Scientist: How can a nanobody grip a largely helical surface where charged side chains mingle with hydrophobic ones, given that burying an unpaired charge is costly? Our target is a phage protein from Eubacteriales.

Target sequence: MNEFAKMIYEQWSKDNDDRNVYFQKGKELHEELQEILSYKLSEKVYMEFCESCLEVEENAFIDGFAYACKCISNGKIEFGGADHE

Starting nanobody, numbered sequentially rather than by an antibody scheme: QVQLVESGGGLVQAGDSLRVSCAGSGFTSGKTRSGWFRQAPGKEREFVASIFRYDIKLYADSVRGRFTISRDNAESMMYLQMNSLKPEDTAVYYCAAYEGSFGTRRNRDSSYYWGQGTQVTVSS

The two are predicted to dock like this:
């Protein structure tokens, strides 16, 4: 399951390779940090933030995908049965 | 030890396109984060673009929509395609690679490995 979910995340990432939307809020903080920190340190902090966000995104995607597959395989969640609502 | 060599800089006119390249000999690990920075005369080095695992990309606002970062892992190359160039894009362009360890506590001196830079000049 985790290997399959990871393959799905990889394909989804290729289809959605521009993550600037997710990092826009962090960019304002980065600009404020440049007023307090050296440029070098501010850039390092911002890049580590971006890396951490990507790790969280990947893990959350994989966990959410696996959870959805578990719900479907338990046979109690039917997509077709919910379409008339 | 990572060594980075930029090439492809030059003099172009406003509105032109230019592609700069970075050869990253001996370093192709999936833990390598890489990108482009630039430094105009009298200014601090600024971030231009980064490429992360799974080719996820991040751009500075000033270049988004005009520049495209890409890489070729088989050739150990990274590229920056620069379209619709403006005089404000005039700078020395540096490719950079970051080698962080998985145990990243007390990581004082690990940082970017830098190339020597390639000059891009955009005349008005």

Colleague: Shape and charge both have to fit. All structures and binding outcomes here are computational estimates, and none has been measured. Each trial mutates the template, meaning the best design so far. The starting template has no reliably modelled position on the target.

Scientist: What does Y54F+Y98D do, in CDR2 and CDR3?

Colleague: Predicted affinity falls. One site loses a hydroxyl and the other trades a ring for a negative charge, but neither design docks convincingly, so contacts cannot explain it.

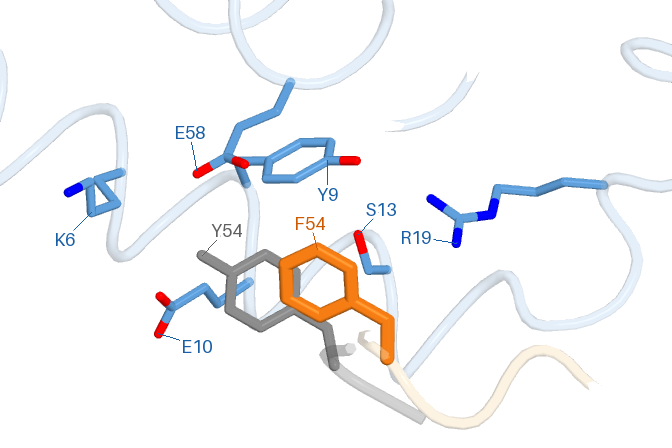
Y54F near target Tyr9, Glu10 and Ser13, with the old side chain gray, the new one orange and target residues blue. Dashes in these pictures mark polar contacts in a single prediction; some don't hold up in repeat predictions, and the text doesn't count them.

Scientist: And D55I, in CDR2?

Colleague: It is computed to be unfavorable. A branched hydrocarbon replaces a carboxylate, and the placement stays too uncertain to say why that hurts.

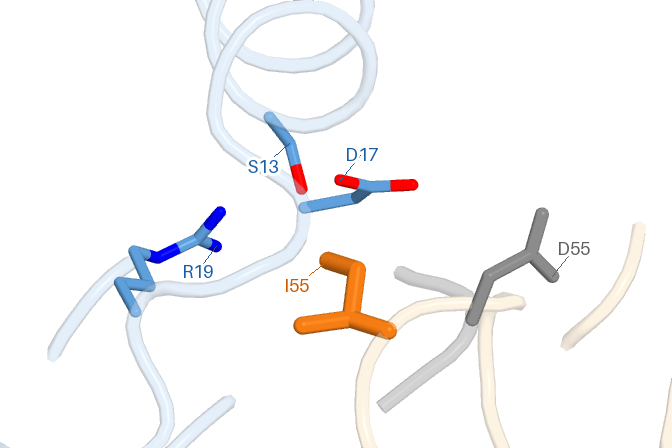
D55I near target Ser13, Asp17 and Arg19, with the old binder laid onto the new pose.

Scientist: What about its neighbor, I56A?

Colleague: This is expected to be a stronger binder, and it becomes the template. A credible complex emerges, with the binder's Ala56 against the target's Arg19 and Leu54. Perhaps a methyl group fits where isoleucine is too bulky.

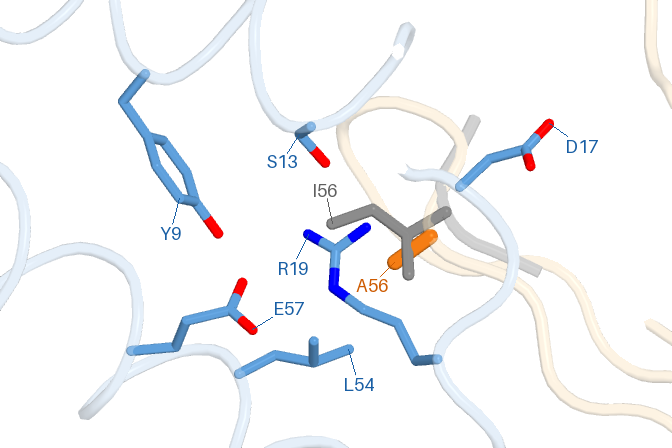
I56A among target Arg19, Leu54 and their neighbors.

Scientist: How does A56V+Y98L fare?

Colleague: Predicted affinity falls. The template has Ala56 nestled in place and Tyr98 hydrogen-bonded to the target's Glu48, whereas the variant has no dependable docking. Crowding by valine is plausible, though the pair shares the blame.

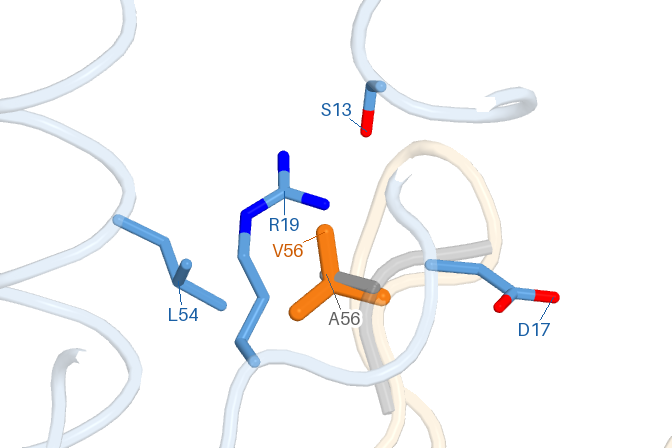
A56V near target Arg19 and Leu54.

Scientist: What happens with R33I, in CDR1?

Colleague: Predicted affinity is about the same, so the template stays. The binder's Arg33 lies against the target's Met47 and Glu51, forming a salt bridge with the latter. Isoleucine touches both without that bridge, which therefore seems dispensable. The binder's Asp55 also leaves target Lys14.

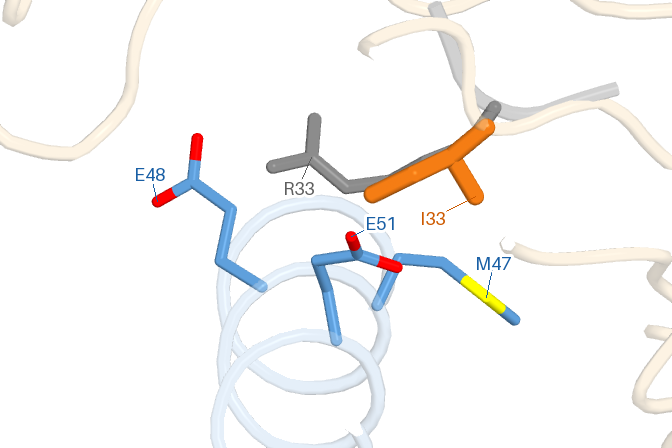
R33I beside target Met47 and Glu51.

Scientist: And R33V+Y98L?

Colleague: The pair is computed to be neutral and is not kept. Valine only grazes target Met47 and Glu51, while leucine gives up the hydrogen bond to Glu48 and just brushes Met47. The binder's Leu58 gains target Asn20, and its Asp55 loses Lys14. Since Y98L is tolerated here, suspicion for the earlier decline shifts toward A56V.

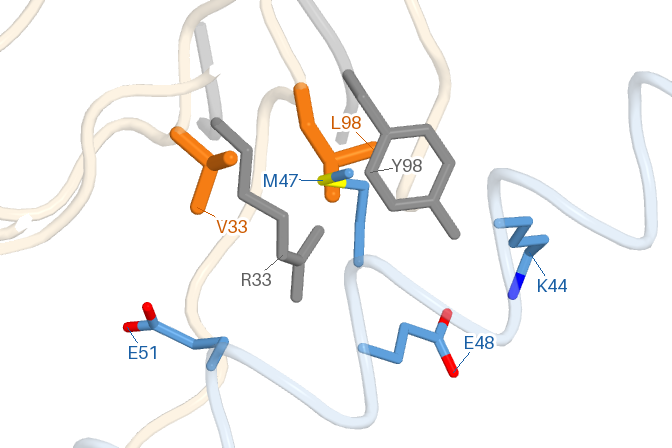
R33V+Y98L near target Met47, Glu48 and Glu51.

Scientist: What about Y98T+G100S, both in CDR3?

Colleague: No real change in affinity is expected, and the template stands. Threonine drops the bond to target Glu48, and binder position 100 makes no lasting contact as glycine or serine. That hydrogen bond again looks optional.

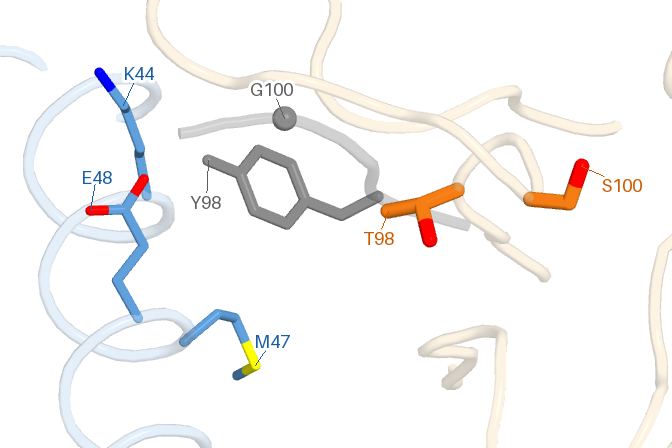
Y98T+G100S near target Lys44, Met47 and Glu48.

Scientist: What does R33P do?

Colleague: It is computed to be favorable and joins the template. Proline rests on target Glu51, giving up arginine's salt bridge and its contact with Met47, which the binder's Phe47 also loses. Contacts do not explain the gain. Since isoleucine brings none, proline's restriction of the CDR1 backbone may be what helps.

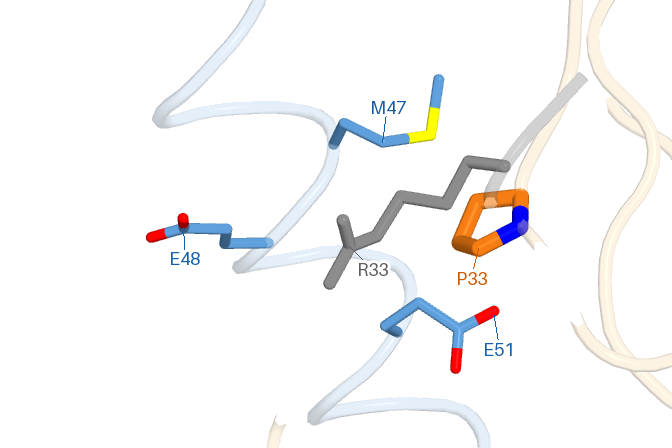
R33P near target Met47, Glu48 and Glu51.

Scientist: How about Y112I, in CDR3?

Colleague: Predicted affinity holds level, so it is not adopted. The binder's Tyr112 spans target Glu43, Lys44 and Met47, while isoleucine reaches only Glu43. The ring apparently adds little overall.

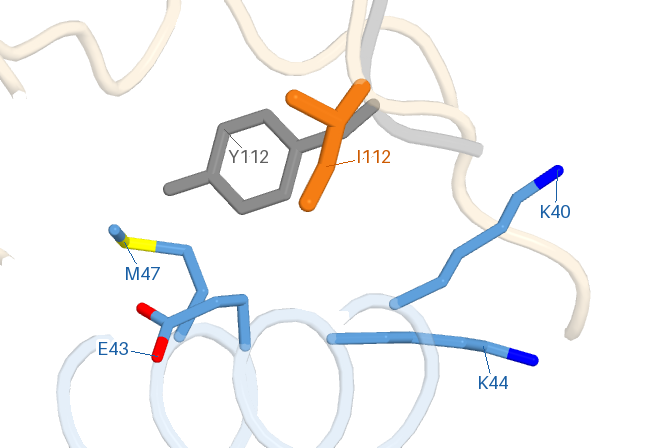
Y112I near target Glu43, Lys44 and Met47.

Scientist: And removing that side chain with Y112G?

Colleague: This is expected to bind about as well, leaving the template unchanged. Glycine keeps none of tyrosine's contacts, though the binder's Ser111 picks up target Lys40, which may compensate.

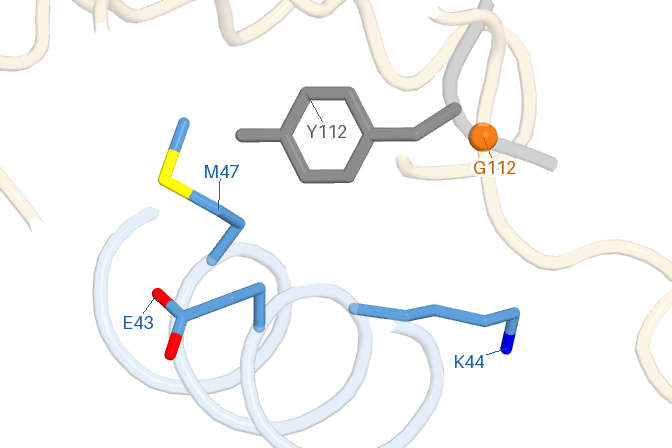
Y112G near target Glu43, Lys44 and Met47.

Scientist: What comes of R53Y, in CDR2?

Colleague: It is expected to reduce affinity. The binder's Arg53 bridges to the target's Glu51 and Glu58 while lying along Leu54 and Glu55. Tyrosine still touches Leu54 and hydrogen-bonds to the backbone there and at Glu55, but it cannot form salt bridges. The binder's Tyr112 also slips off target Lys44. This acidic patch probably wants a positive charge.

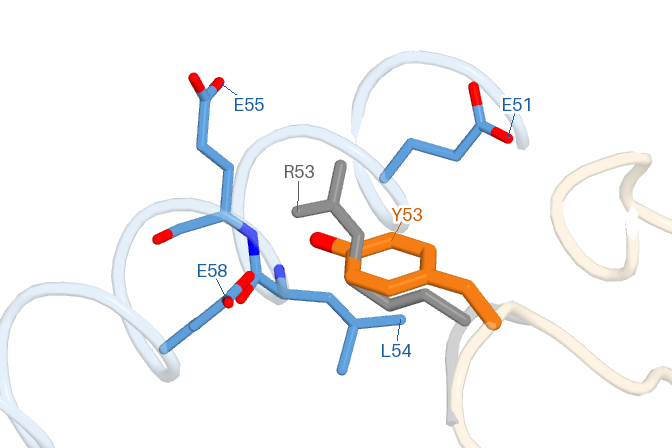
R53Y facing target Glu51, Leu54, Glu55 and Glu58.

Scientist: What about Y98L+Y112M?

Colleague: Predicted affinity rises, and both mutations enter the template. Tyr98 touches target Lys44 and Glu48, hydrogen-bonding to the latter, whereas leucine settles against Met47 and Glu48. Methionine retains Tyr112's contacts with target Glu43, Lys44 and Met47, and the binder's Trp114 gains Lys40. Nonpolar, flexible chains may fit around target Met47 better than rings do, but neither mutation can be credited alone.

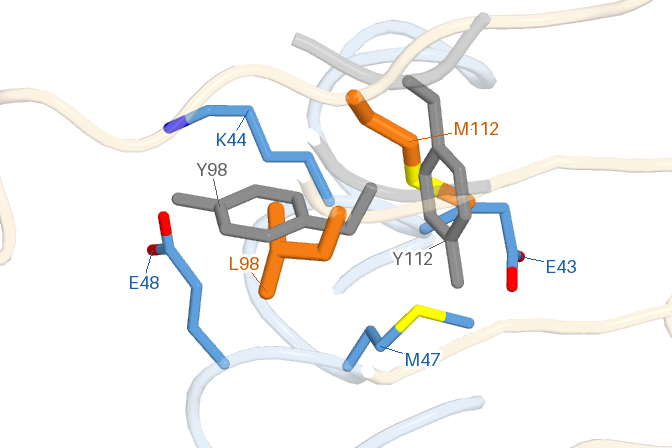
Y98L+Y112M around target Glu43, Lys44, Met47 and Glu48.

Scientist: And F52E+L98M, in CDR2 and CDR3?

Colleague: This is expected to be a much weaker binder. In the template, Phe52 covers target Met47, Cys50, Glu51 and Leu54, and Leu98 meets Met47 and Glu48. The variant can no longer be placed reliably. A carboxylate on a mostly hydrophobic patch beside a glutamate is the likelier cause, although it is not tested separately.

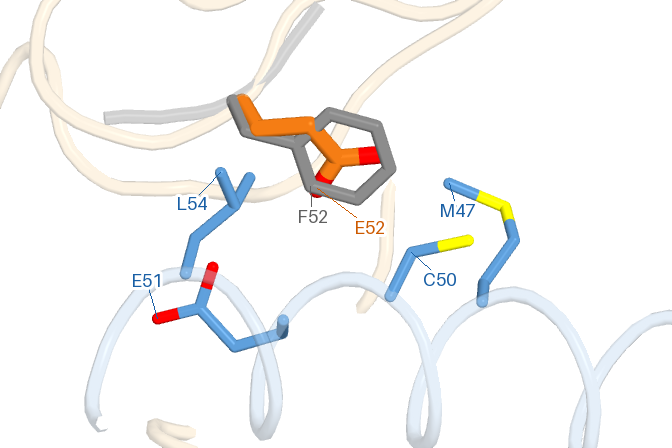
F52E near target Met47, Cys50, Glu51 and Leu54.

Scientist: How does S34T+S110D do, in CDR1 and CDR3?

Colleague: It is computed to make little difference and is set aside. Binder position 34 skims target Met47 either way. Aspartate loses Ser110's faint contact with target Lys44 and Glu48, and the binder's Trp114 leaves Lys40. Both mutated sites seem peripheral.

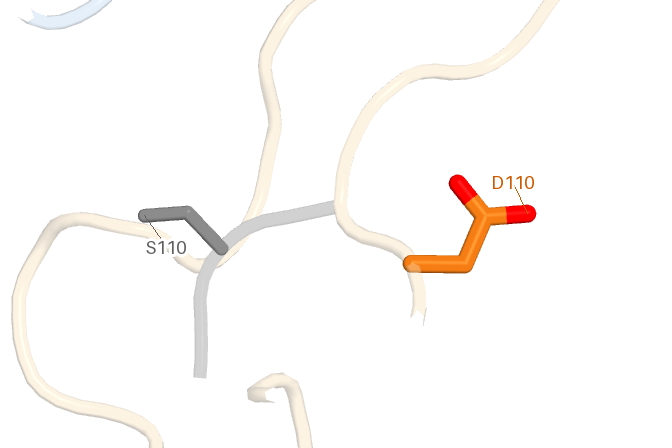
S110D, with the old binder laid onto the new pose and no target residue close enough to draw.

Scientist: What about L98F?

Colleague: Predicted affinity falls. Phenylalanine touches target Lys44 instead of Met47 and Glu48. The binder's Ser50 and Phe102 pick up Met47 and Glu48 respectively, but its Pro33 and Met112 lose Met47, and Trp114 loses Lys40. The ring seems to disturb the fit that leucine allows in this template.

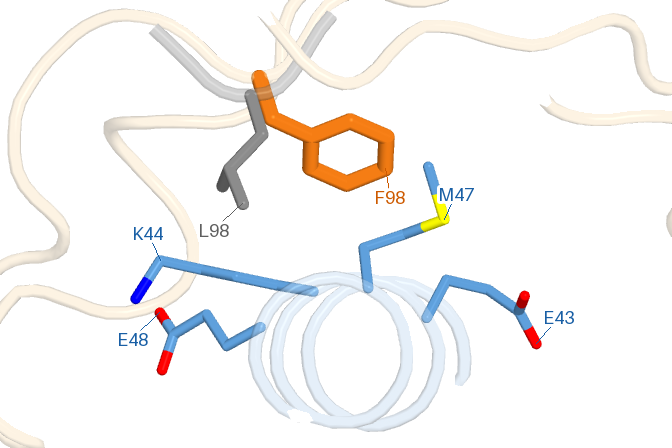
L98F near target Lys44, Met47 and Glu48.

Scientist: And Y54V+L58V, both in CDR2?

Colleague: The pair is computed to be unfavorable. Replacing Tyr54 preserves contact with target Tyr9 and a backbone hydrogen bond to Ser13, but trades contact with Glu10 for Ser13. Shortening Leu58 keeps target Phe23 and loses Arg19 and Cys50. The binder's Arg53 adds contact and a backbone hydrogen bond with Glu51, while Pro33 loses Met47 and Trp114 loses Lys40. The valines may cover too little surface, though either could be responsible.

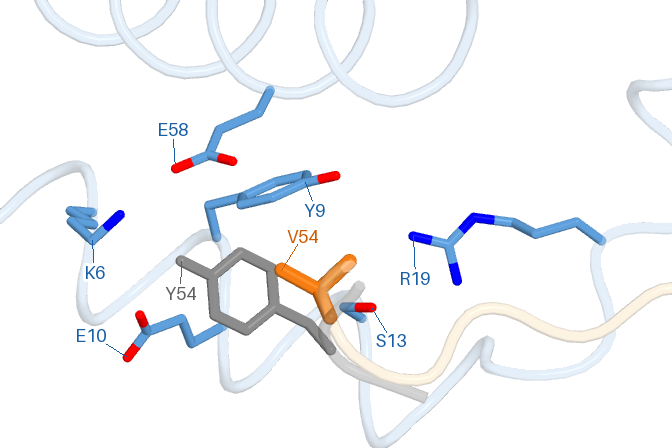
Y54V near target Tyr9, Glu10 and Ser13.

Scientist: Which design comes out best overall?

Colleague: The one carrying R33P+I56A+Y98L+Y112M. It is expected to be a far stronger binder than the start, and its interface is modelled with confidence.

Final sequence: QVQLVESGGGLVQAGDSLRVSCAGSGFTSGKTPSGWFRQAPGKEREFVASIFRYDAKLYADSVRGRFTISRDNAESMMYLQMNSLKPEDTAVYYCAALEGSFGTRRNRDSSMYWGQGTQVTVSS

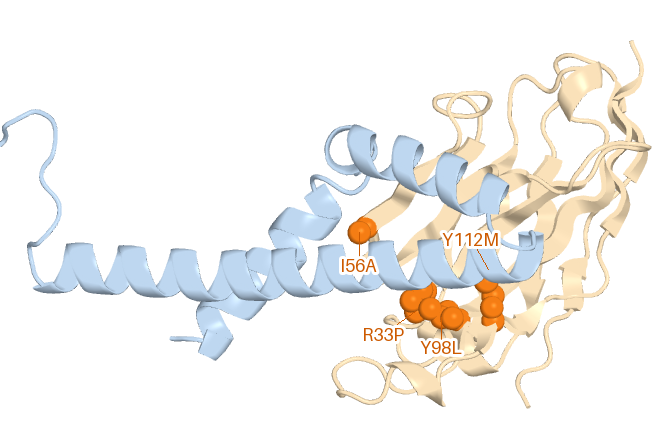
The final complex, with the target pale blue, the binder pale orange and side chains that differ from the start as orange spheres.

Scientist: So what does this target want from a binder?

Colleague: The predictions favor nonpolar cover along the target helix bearing Met47, Cys50 and Leu54. The binder supplies it with aromatic Phe52, small Ala56, rigid Pro33 and the pairing of Leu98 with Met112, supported by Tyr54, Leu58 and framework Phe37.

They also favor a positive charge at binder position 53, facing target Glu51 and Glu58. The binder's Lys57, Asp61 and Arg64 form salt bridges with target Asp17, Lys27 and Asp18 respectively, though no trial tests them.

On the binder, avoid bulk at 56, losing the charge at 53, and phenylalanine at 98 alongside Met112. With less certainty, avoid an acid at 52, isoleucine at 55, and shortening 54 and 58 together.